# Nanobody substitutions against a DUF2969 protein

The target is the DUF2969 domain-containing protein from Ligilactobacillus: MSKREKNIEILEVEKIVDNNTITELTTKDQEVIGRILQDGKRYIAELKNGETFRVSSQAEAMEILLREYHLHR

The starting nanobody, numbered sequentially along its chain, is: QVQLQESGGGLVQPGGSLRLSCAASGFDSSTTLMYWVRQAPEKGLEWVSTIFLKGGTIYYKDSVKGRFTVSRDNAKNTLYLQMNSLKPEDAAQYYCATYDYYNIDKTYRGQGTQVTVSS

Predicted complex (target, then binder):
């Protein structure tokens, strides 16, 4: 009987895509959660399915991505 | 009516420890997700950790995993952040937060508590 990991580390990996810096979010097992783009003082949270949300902080972007990831595990 | 009050911040040396508390009122914090965020001077609000209801699954930013531990005391309706091995980059105003039950786009945060790390 397998047990689910209770404490999960989220890795934030910066990447350069088309001269823009994005942050790709993964678990330690390299499962992709989504991406965050910083646009000036604003942030864009991008889900794996390509859906995007415009928010005002990194924290808000993270919470959107984590909620969606947690709901579909 | 939802209220969050953070406490436990202070001045510590690098490598030191602090335990932050987040006292919740107006709702049962064990039935909702709760999260810790922080803000350094002239920086945006940065996510630190999230604890989901019931199952106790806890997500951590990679730079704090193994140093920070989130826990919950349901009898006191209080969330904790145990911070060990503190680094200068951890210095910030720390907030606990949750979402509004009726409006998922609205969040609640307390006034915050200051963590200062100096050599």
């Amino acid at each position: 009987m397998s047990k689910r990991e209770k404490n999960i580390e989220i890795l934030e990996v910066e990447k350069i895509v088309d001269n823009n810096t994005i942050t790709e979010l993964t678990t330690k097992d390299q499962e992709v959660i989504g991406r965050i783009l910083q646009d000036g003082k604003r942030y864009i949270a991008e889900l794996k399915n390509g859906e995007t949300f415009r928010v005002s902080s990194q924290a808000e972007a993270m919470e959107i991505l984590l909620r969606e990831y947690h709901l579909h595990r | 009516q939802v209220q969050l009050q953070e406490s436990g911040g202070g001045l510590v040396q690098p490598g030191g420890s602090l335990r932050l508390s987040c006292a919740a009122s107006g709702f049962d914090s064990s039935t909702t997700l709760m999260y810790w965020v922080r803000q350094a001077p002239e920086k945006g609000l940065e996510w630190v950790s999230t604890i989901f209801l019931k199952g106790g699954t806890i997500y951590y930013k990679d730079s704090v995993k193994g140093r920070f531990t989130v826990s919950r005391d349901n009898a006191k309706n209080t969330l904790y952040l145990q911070m060990n091995s503190l680094k200068p980059e951890d210095a910030a105003q720390y907030y606990c937060a949750t979402y509004d039950y009726y409006n998922i786009d609205k969040t609640y945060r307390g006034q915050g508590t200051q963590v200062t790390v100096s050599s």

All structures and outcomes here are computed predictions, with no affinity measurements behind them.

## 1. T57I and I104P

T57I in CDR2 and I104P in CDR3 together rank worse than the start, which remains the running best. Binder Ile57 keeps threonine's packing against target Ile8 and His70, while Pro104 trades packing on target Arg67 for a backbone hydrogen bond. Target Glu63 loses its hydrogen bonds to binder Trp47 and Thr50, a possible cost that cannot be assigned to either substitution.

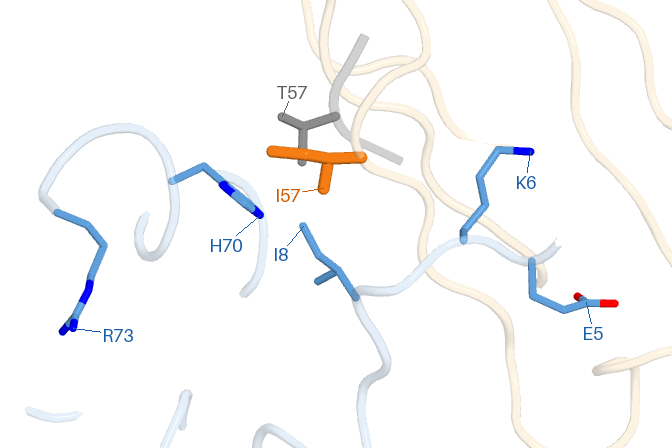
T57I is shown with the old side chain gray, the new one orange, and target residues, including Ile8 and His70, blue. Only one of the repeated predictions is pictured each time, with dashes for its possible hydrogen bonds; only those that persist from model to model count as bonds in the text.

## 2. G56D

G56D in CDR2 leaves the ranking essentially unchanged and is not kept. Binder Gly56 only grazes target Lys6, and aspartate merely brushes Lys6 and His70, so the added charge apparently finds no firm partner.

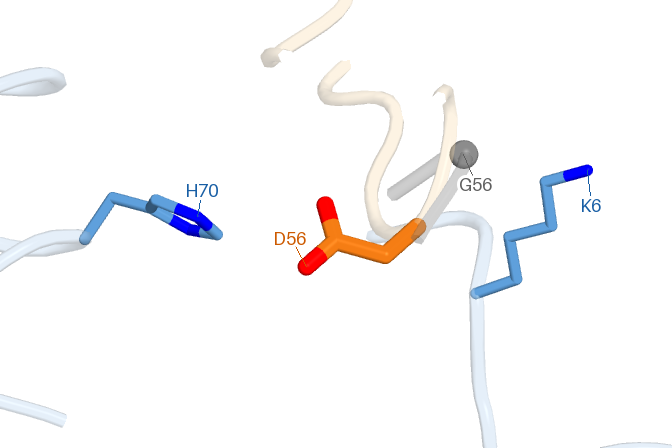
G56D appears beside target Lys6 and His70.

## 3. I58L

I58L in CDR2 is computed to be favorable and gives a new running best. Both residues form backbone hydrogen bonds with target Lys6 and Ile8, but leucine also rests against Asn7. Moving the side-chain branch farther from the backbone may suit this target strand, although nearby contacts also rearrange.

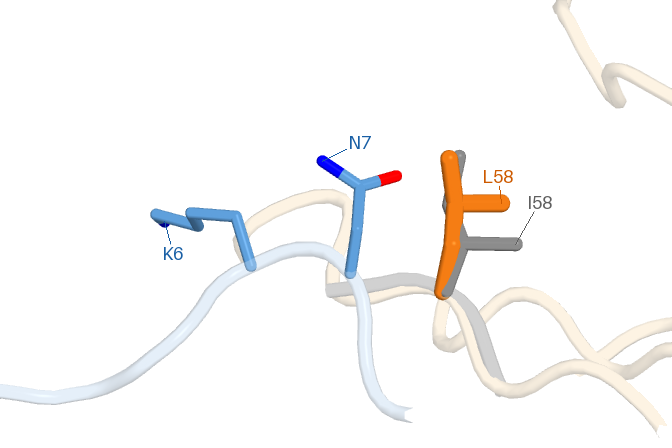
I58L appears with target Lys6 and Asn7.

## 4. L33H and Y35D

The CDR1 pair L33H and Y35D ranks far worse and is dropped. In the running best, binder Tyr35 lies against target Glu63, and Leu33 skims Glu63 and Arg67. The mutant cannot be placed reliably, so its contacts are unknown. Replacing an aromatic ring with a carboxylate beside Glu63 could cause repulsion, but histidine may contribute too.

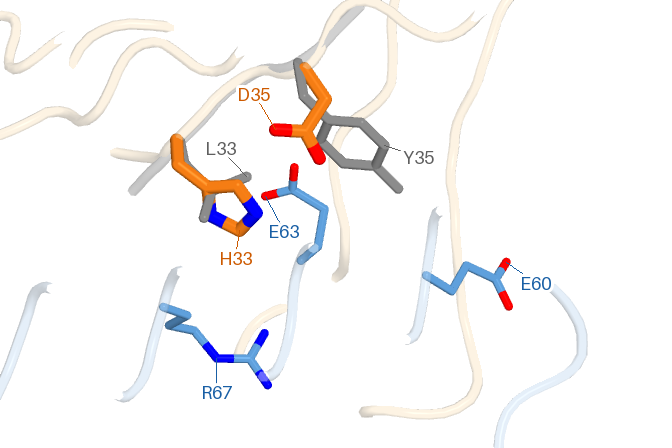
L33H and Y35D are overlaid on the earlier pose, near target Glu60, Glu63 and Arg67.

## 5. L33W

L33W alone is strongly disfavored by the calculation, and leucine stays. The larger ring reaches target Arg67 and Leu71, while binder Tyr99 loses its packing on Arg67 and CDR2 contacts shift. Tryptophan may crowd its neighbors, though the contacts do not explain so large a penalty.

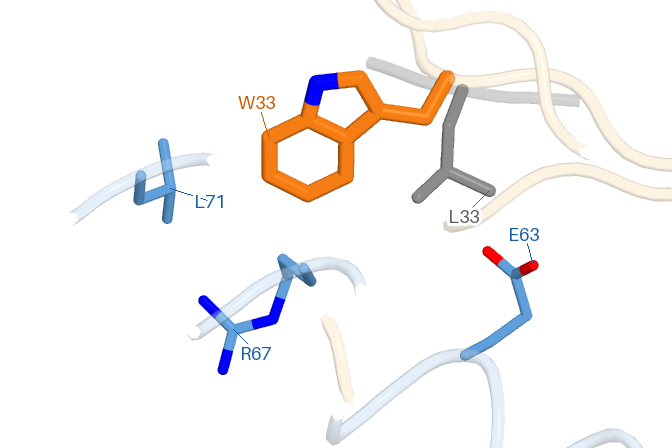
L33W is shown with target Glu63, Arg67 and Leu71.

## 6. S29P and Y99A

Combining S29P in CDR1 with Y99A in CDR3 is expected to enhance affinity, and both carry forward. Neither serine nor proline at binder position 29 makes a lasting target contact. Binder Tyr99 lies against target Arg67, whereas Ala99 meets Glu63. Binder Leu33 now settles on Arg67, and binder Tyr101 on target Leu71. Alanine may make room for these neighbors, and proline may stiffen its loop, but their effects are not separated.

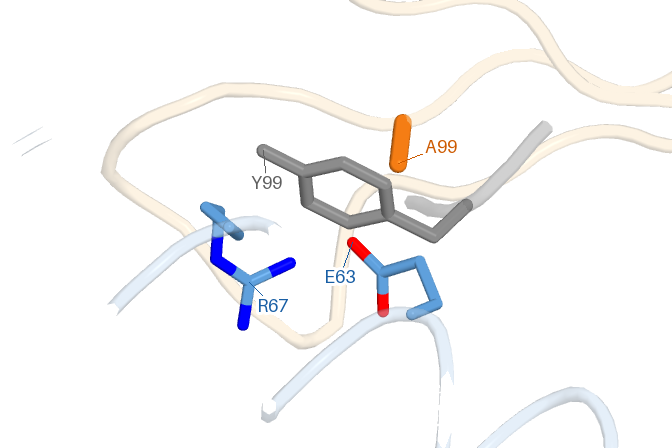
Y99A appears beside target Glu63 and Arg67.

## 7. F52L and Y59I

With F52L and Y59I in CDR2, the mutant ranks far worse and is discarded. Binder Phe52 normally covers target Arg67 and His70. Binder Tyr59 bridges the target's strand and helix, touching Ile8, Ile10, Leu66, Tyr69 and His70 and hydrogen bonding to His70 and Arg73. In the mutant the pose shifts, leaving Leu52 against Tyr69 and Ile59 against only Ile10. The smaller aliphatic side chains probably cannot fill the space the rings occupy.

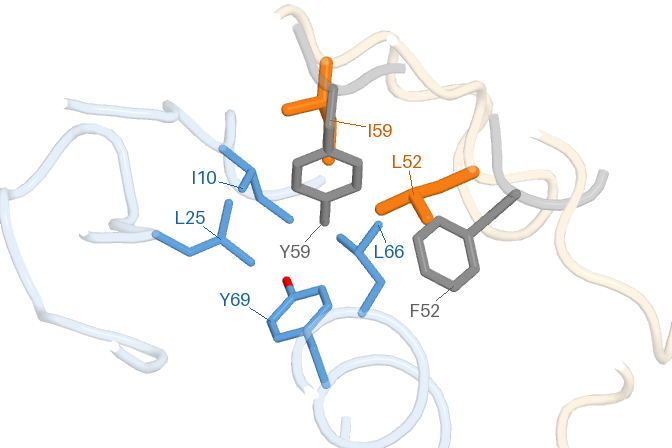
F52L and Y59I appear near target Ile10, Leu66 and Tyr69, with the old binder overlaid on the new pose.

## 8. F52L and L58V

F52L paired with L58V is computed to be highly unfavorable, so neither is kept. Binder Leu52 retains target His70 but loses Arg67. Binder Val58 preserves the backbone pairing but no longer packs against target Asn7, and binder Tyr59 loses its hydrogen bond to His70. Both mutants containing F52L fare poorly, which suggests that the ring matters without isolating its role.

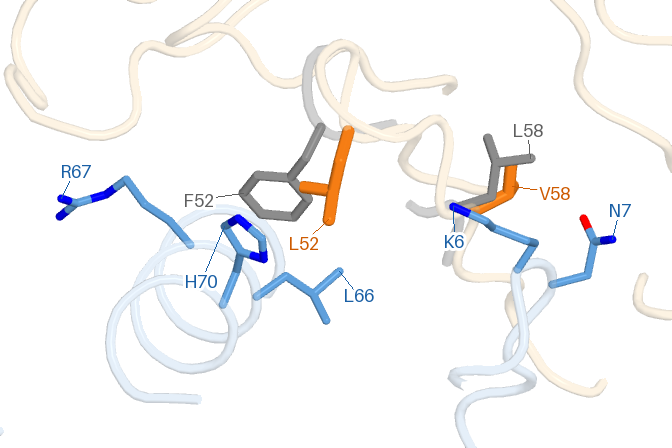
F52L and L58V are shown with target Asn7, Arg67 and His70.

## 9. F52Y and Y59W

The calculation strongly disfavors F52Y with Y59W, and the running best stands. No dependable pose emerges to compare with the original packing around target His70. Both side chains remain aromatic but grow, so one or both sites may require a particular size and shape.

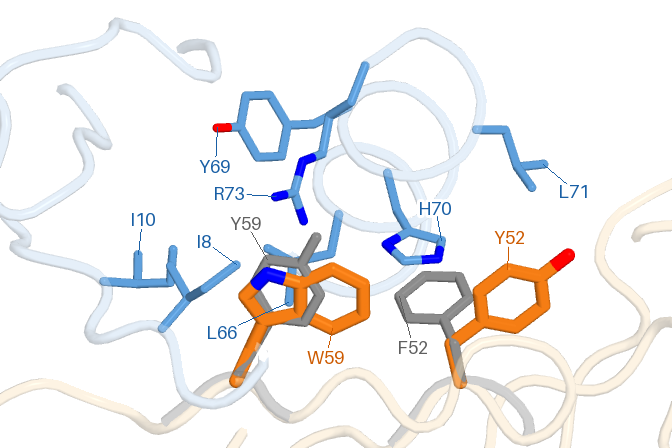
F52Y and Y59W are overlaid on the earlier pose, near target Ile8, Leu66, Tyr69 and His70.

## 10. L33I and Y59F

L33I and Y59F are expected to reduce affinity sharply and are set aside. Binder Ile33 contacts target Arg67 as leucine does. Binder Phe59 keeps most of tyrosine's packing but loses contact with target His70 and, lacking the hydroxyl, the hydrogen bonds to His70 and Arg73. That loss is the likelier cause, although L33I cannot be excluded.

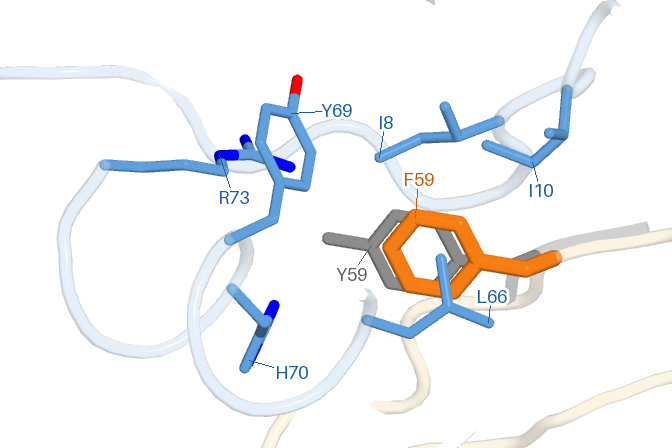
Y59F appears among target Ile8, Ile10, Leu66, Tyr69, His70 and Arg73.

## 11. L58I and Y101F

L58I in CDR2 with Y101F in CDR3 ranks worse and is not retained. Binder Ile58 gives up packing on target Asn7. Binder Phe101 keeps tyrosine's contact with target Leu71 and adds a backbone hydrogen bond to Arg67. Since L58I reverses mutant 3, it plausibly accounts for some of the decline.

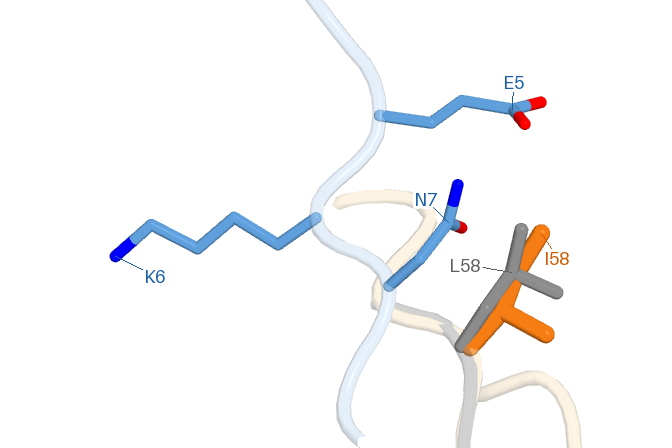
L58I is shown near target Glu5, Lys6 and Asn7.

## 12. L58I and A99I

L58I with A99I is computed to be unfavorable, leaving the running best in place. Binder position 58 again loses target Asn7, while Ile99 gives up alanine's contact with target Glu63 and only grazes Arg67. Framework Leu45 and Trp47 lose backbone hydrogen bonds to target Ala59 and Gln58, although Glu63 regains hydrogen bonds. Bulk at position 99 may disturb how the binder sits on the helix.

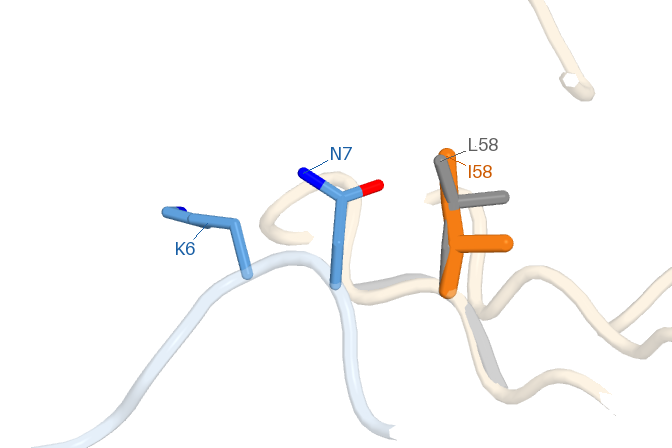
L58I appears beside target Lys6 and Asn7.

## 13. G55D and L58I

G55D with L58I, both in CDR2, is favored by the calculation, and this mutant becomes the running best. Binder Asp55 keeps glycine's backbone hydrogen bond to target Lys6 and adds a hydrogen bond to His70, a suitable partner for a carboxylate. Binder Ile58 once more loses target Asn7. Because leucine ranks better than isoleucine in the direct comparison, aspartate probably supplies the gain, though it is never tested alone.

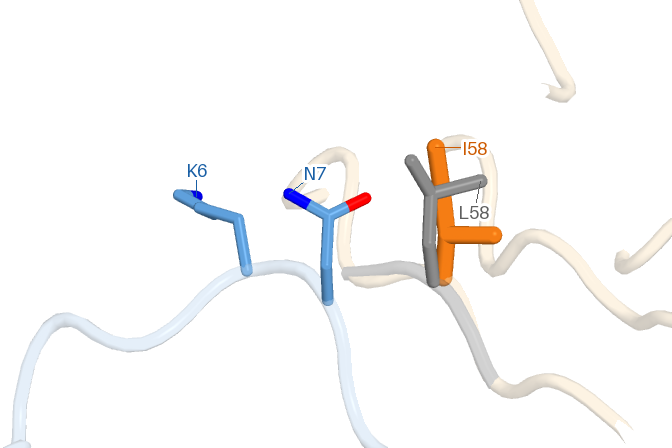
L58I is drawn with target Lys6 and Asn7.

## 14. L33N and Y59V

The mutant carrying L33N and Y59V ranks far worse and is dropped. Binder Asn33 exchanges packing on target Arg67 for a hydrogen bond to Glu63. Of tyrosine's target partners, Val59 retains only Ile10, and neighboring binder Tyr60 loses its backbone hydrogen bonds to Ile8 and Ile10. Removing the ring may therefore also loosen the strand pairing.

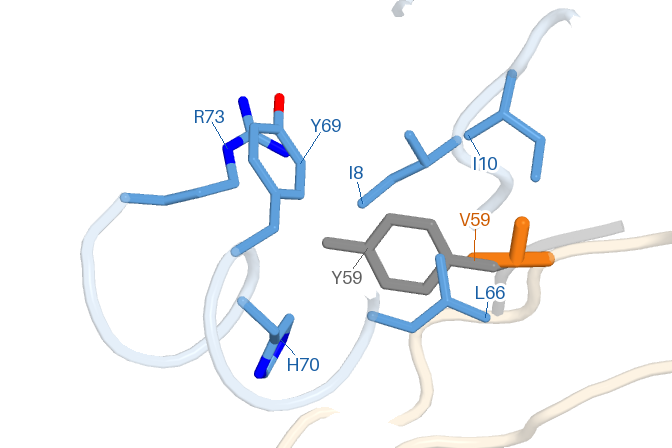
Y59V is shown among target Ile8, Ile10, Leu66 and His70.

## 15. D55E and I104P

D55E in CDR2 with I104P in CDR3 is computed to be roughly neutral, and neither is adopted. Binder Glu55 still hydrogen bonds to target His70 and now packs against it, but loses the backbone bond to Lys6. Binder Pro104 gives up isoleucine's packing on target Phe53 and Arg67. The effects may be small or may cancel.

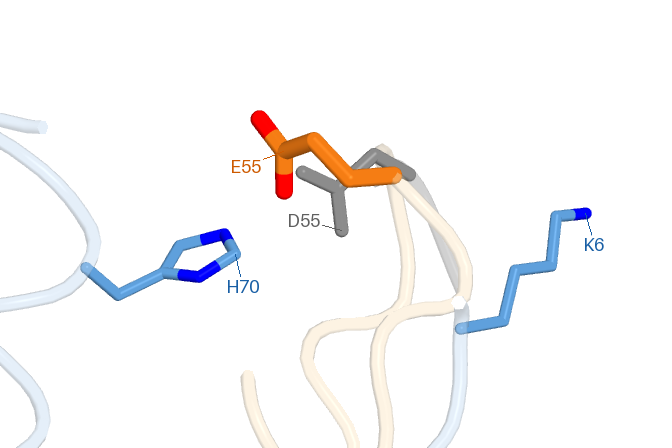
D55E appears with target Lys6 and His70.

## 16. T50M

T50M in CDR2 ranks about level with the running best and is not kept. Binder Thr50 only brushes target Leu66, whereas the longer methionine packs against Glu63 and Leu66. Lost packing elsewhere, including binder Leu45 on target Ala59, may offset this.

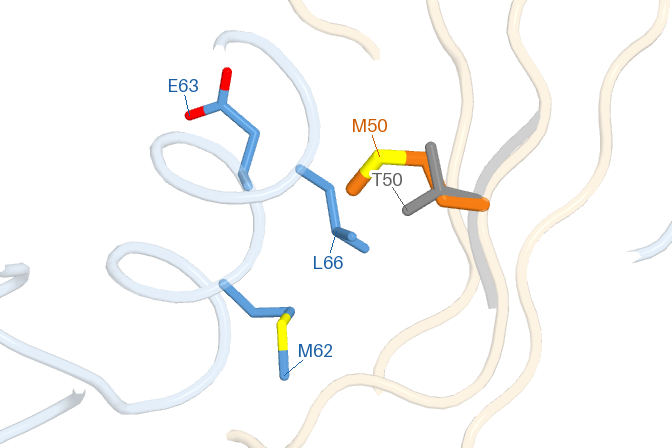
T50M is shown beside target Met62, Glu63 and Leu66.

## What the predictions favor

Mutant 13 is the overall best and ranks far better than the start, with a confidently predicted interface. It carries S29P, G55D and Y99A, with position 58 back at isoleucine.

Its sequence is: QVQLQESGGGLVQPGGSLRLSCAASGFDPSTTLMYWVRQAPEKGLEWVSTIFLKDGTIYYKDSVKGRFTVSRDNAKNTLYLQMNSLKPEDAAQYYCATADYYNIDKTYRGQGTQVTVSS

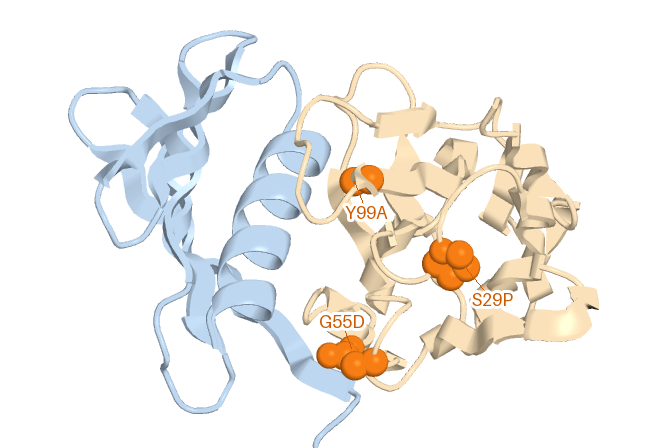
The final complex shows the target in pale blue and the binder in pale orange, with side chains that differ from the start as orange spheres.

The predictions favor a binder that engages the target's strand and helix together. Binder positions 58, 60 and 62 pair through their backbones with target Lys6, Ile8 and Ile10, and leucine outranks isoleucine at 58 when compared alone. Framework Trp47 supplies a broad nonpolar face for target Ile10, Ala59, Met62 and Leu66, while binder Lys61 forms a salt bridge with target Glu12, though neither is varied.

Around target Arg67 and His70, the favored binder has phenylalanine at 52, an acidic hydrogen-bond acceptor at 55, and tyrosine, with both ring and hydroxyl, at 59. Near target Glu63 and Arg67, it has Leu33, Tyr35 and a small residue at 99.

The calculations argue against tryptophan at 33 and, on evidence from paired substitutions only, against an acid at 35 or replacing Phe52 or Tyr59.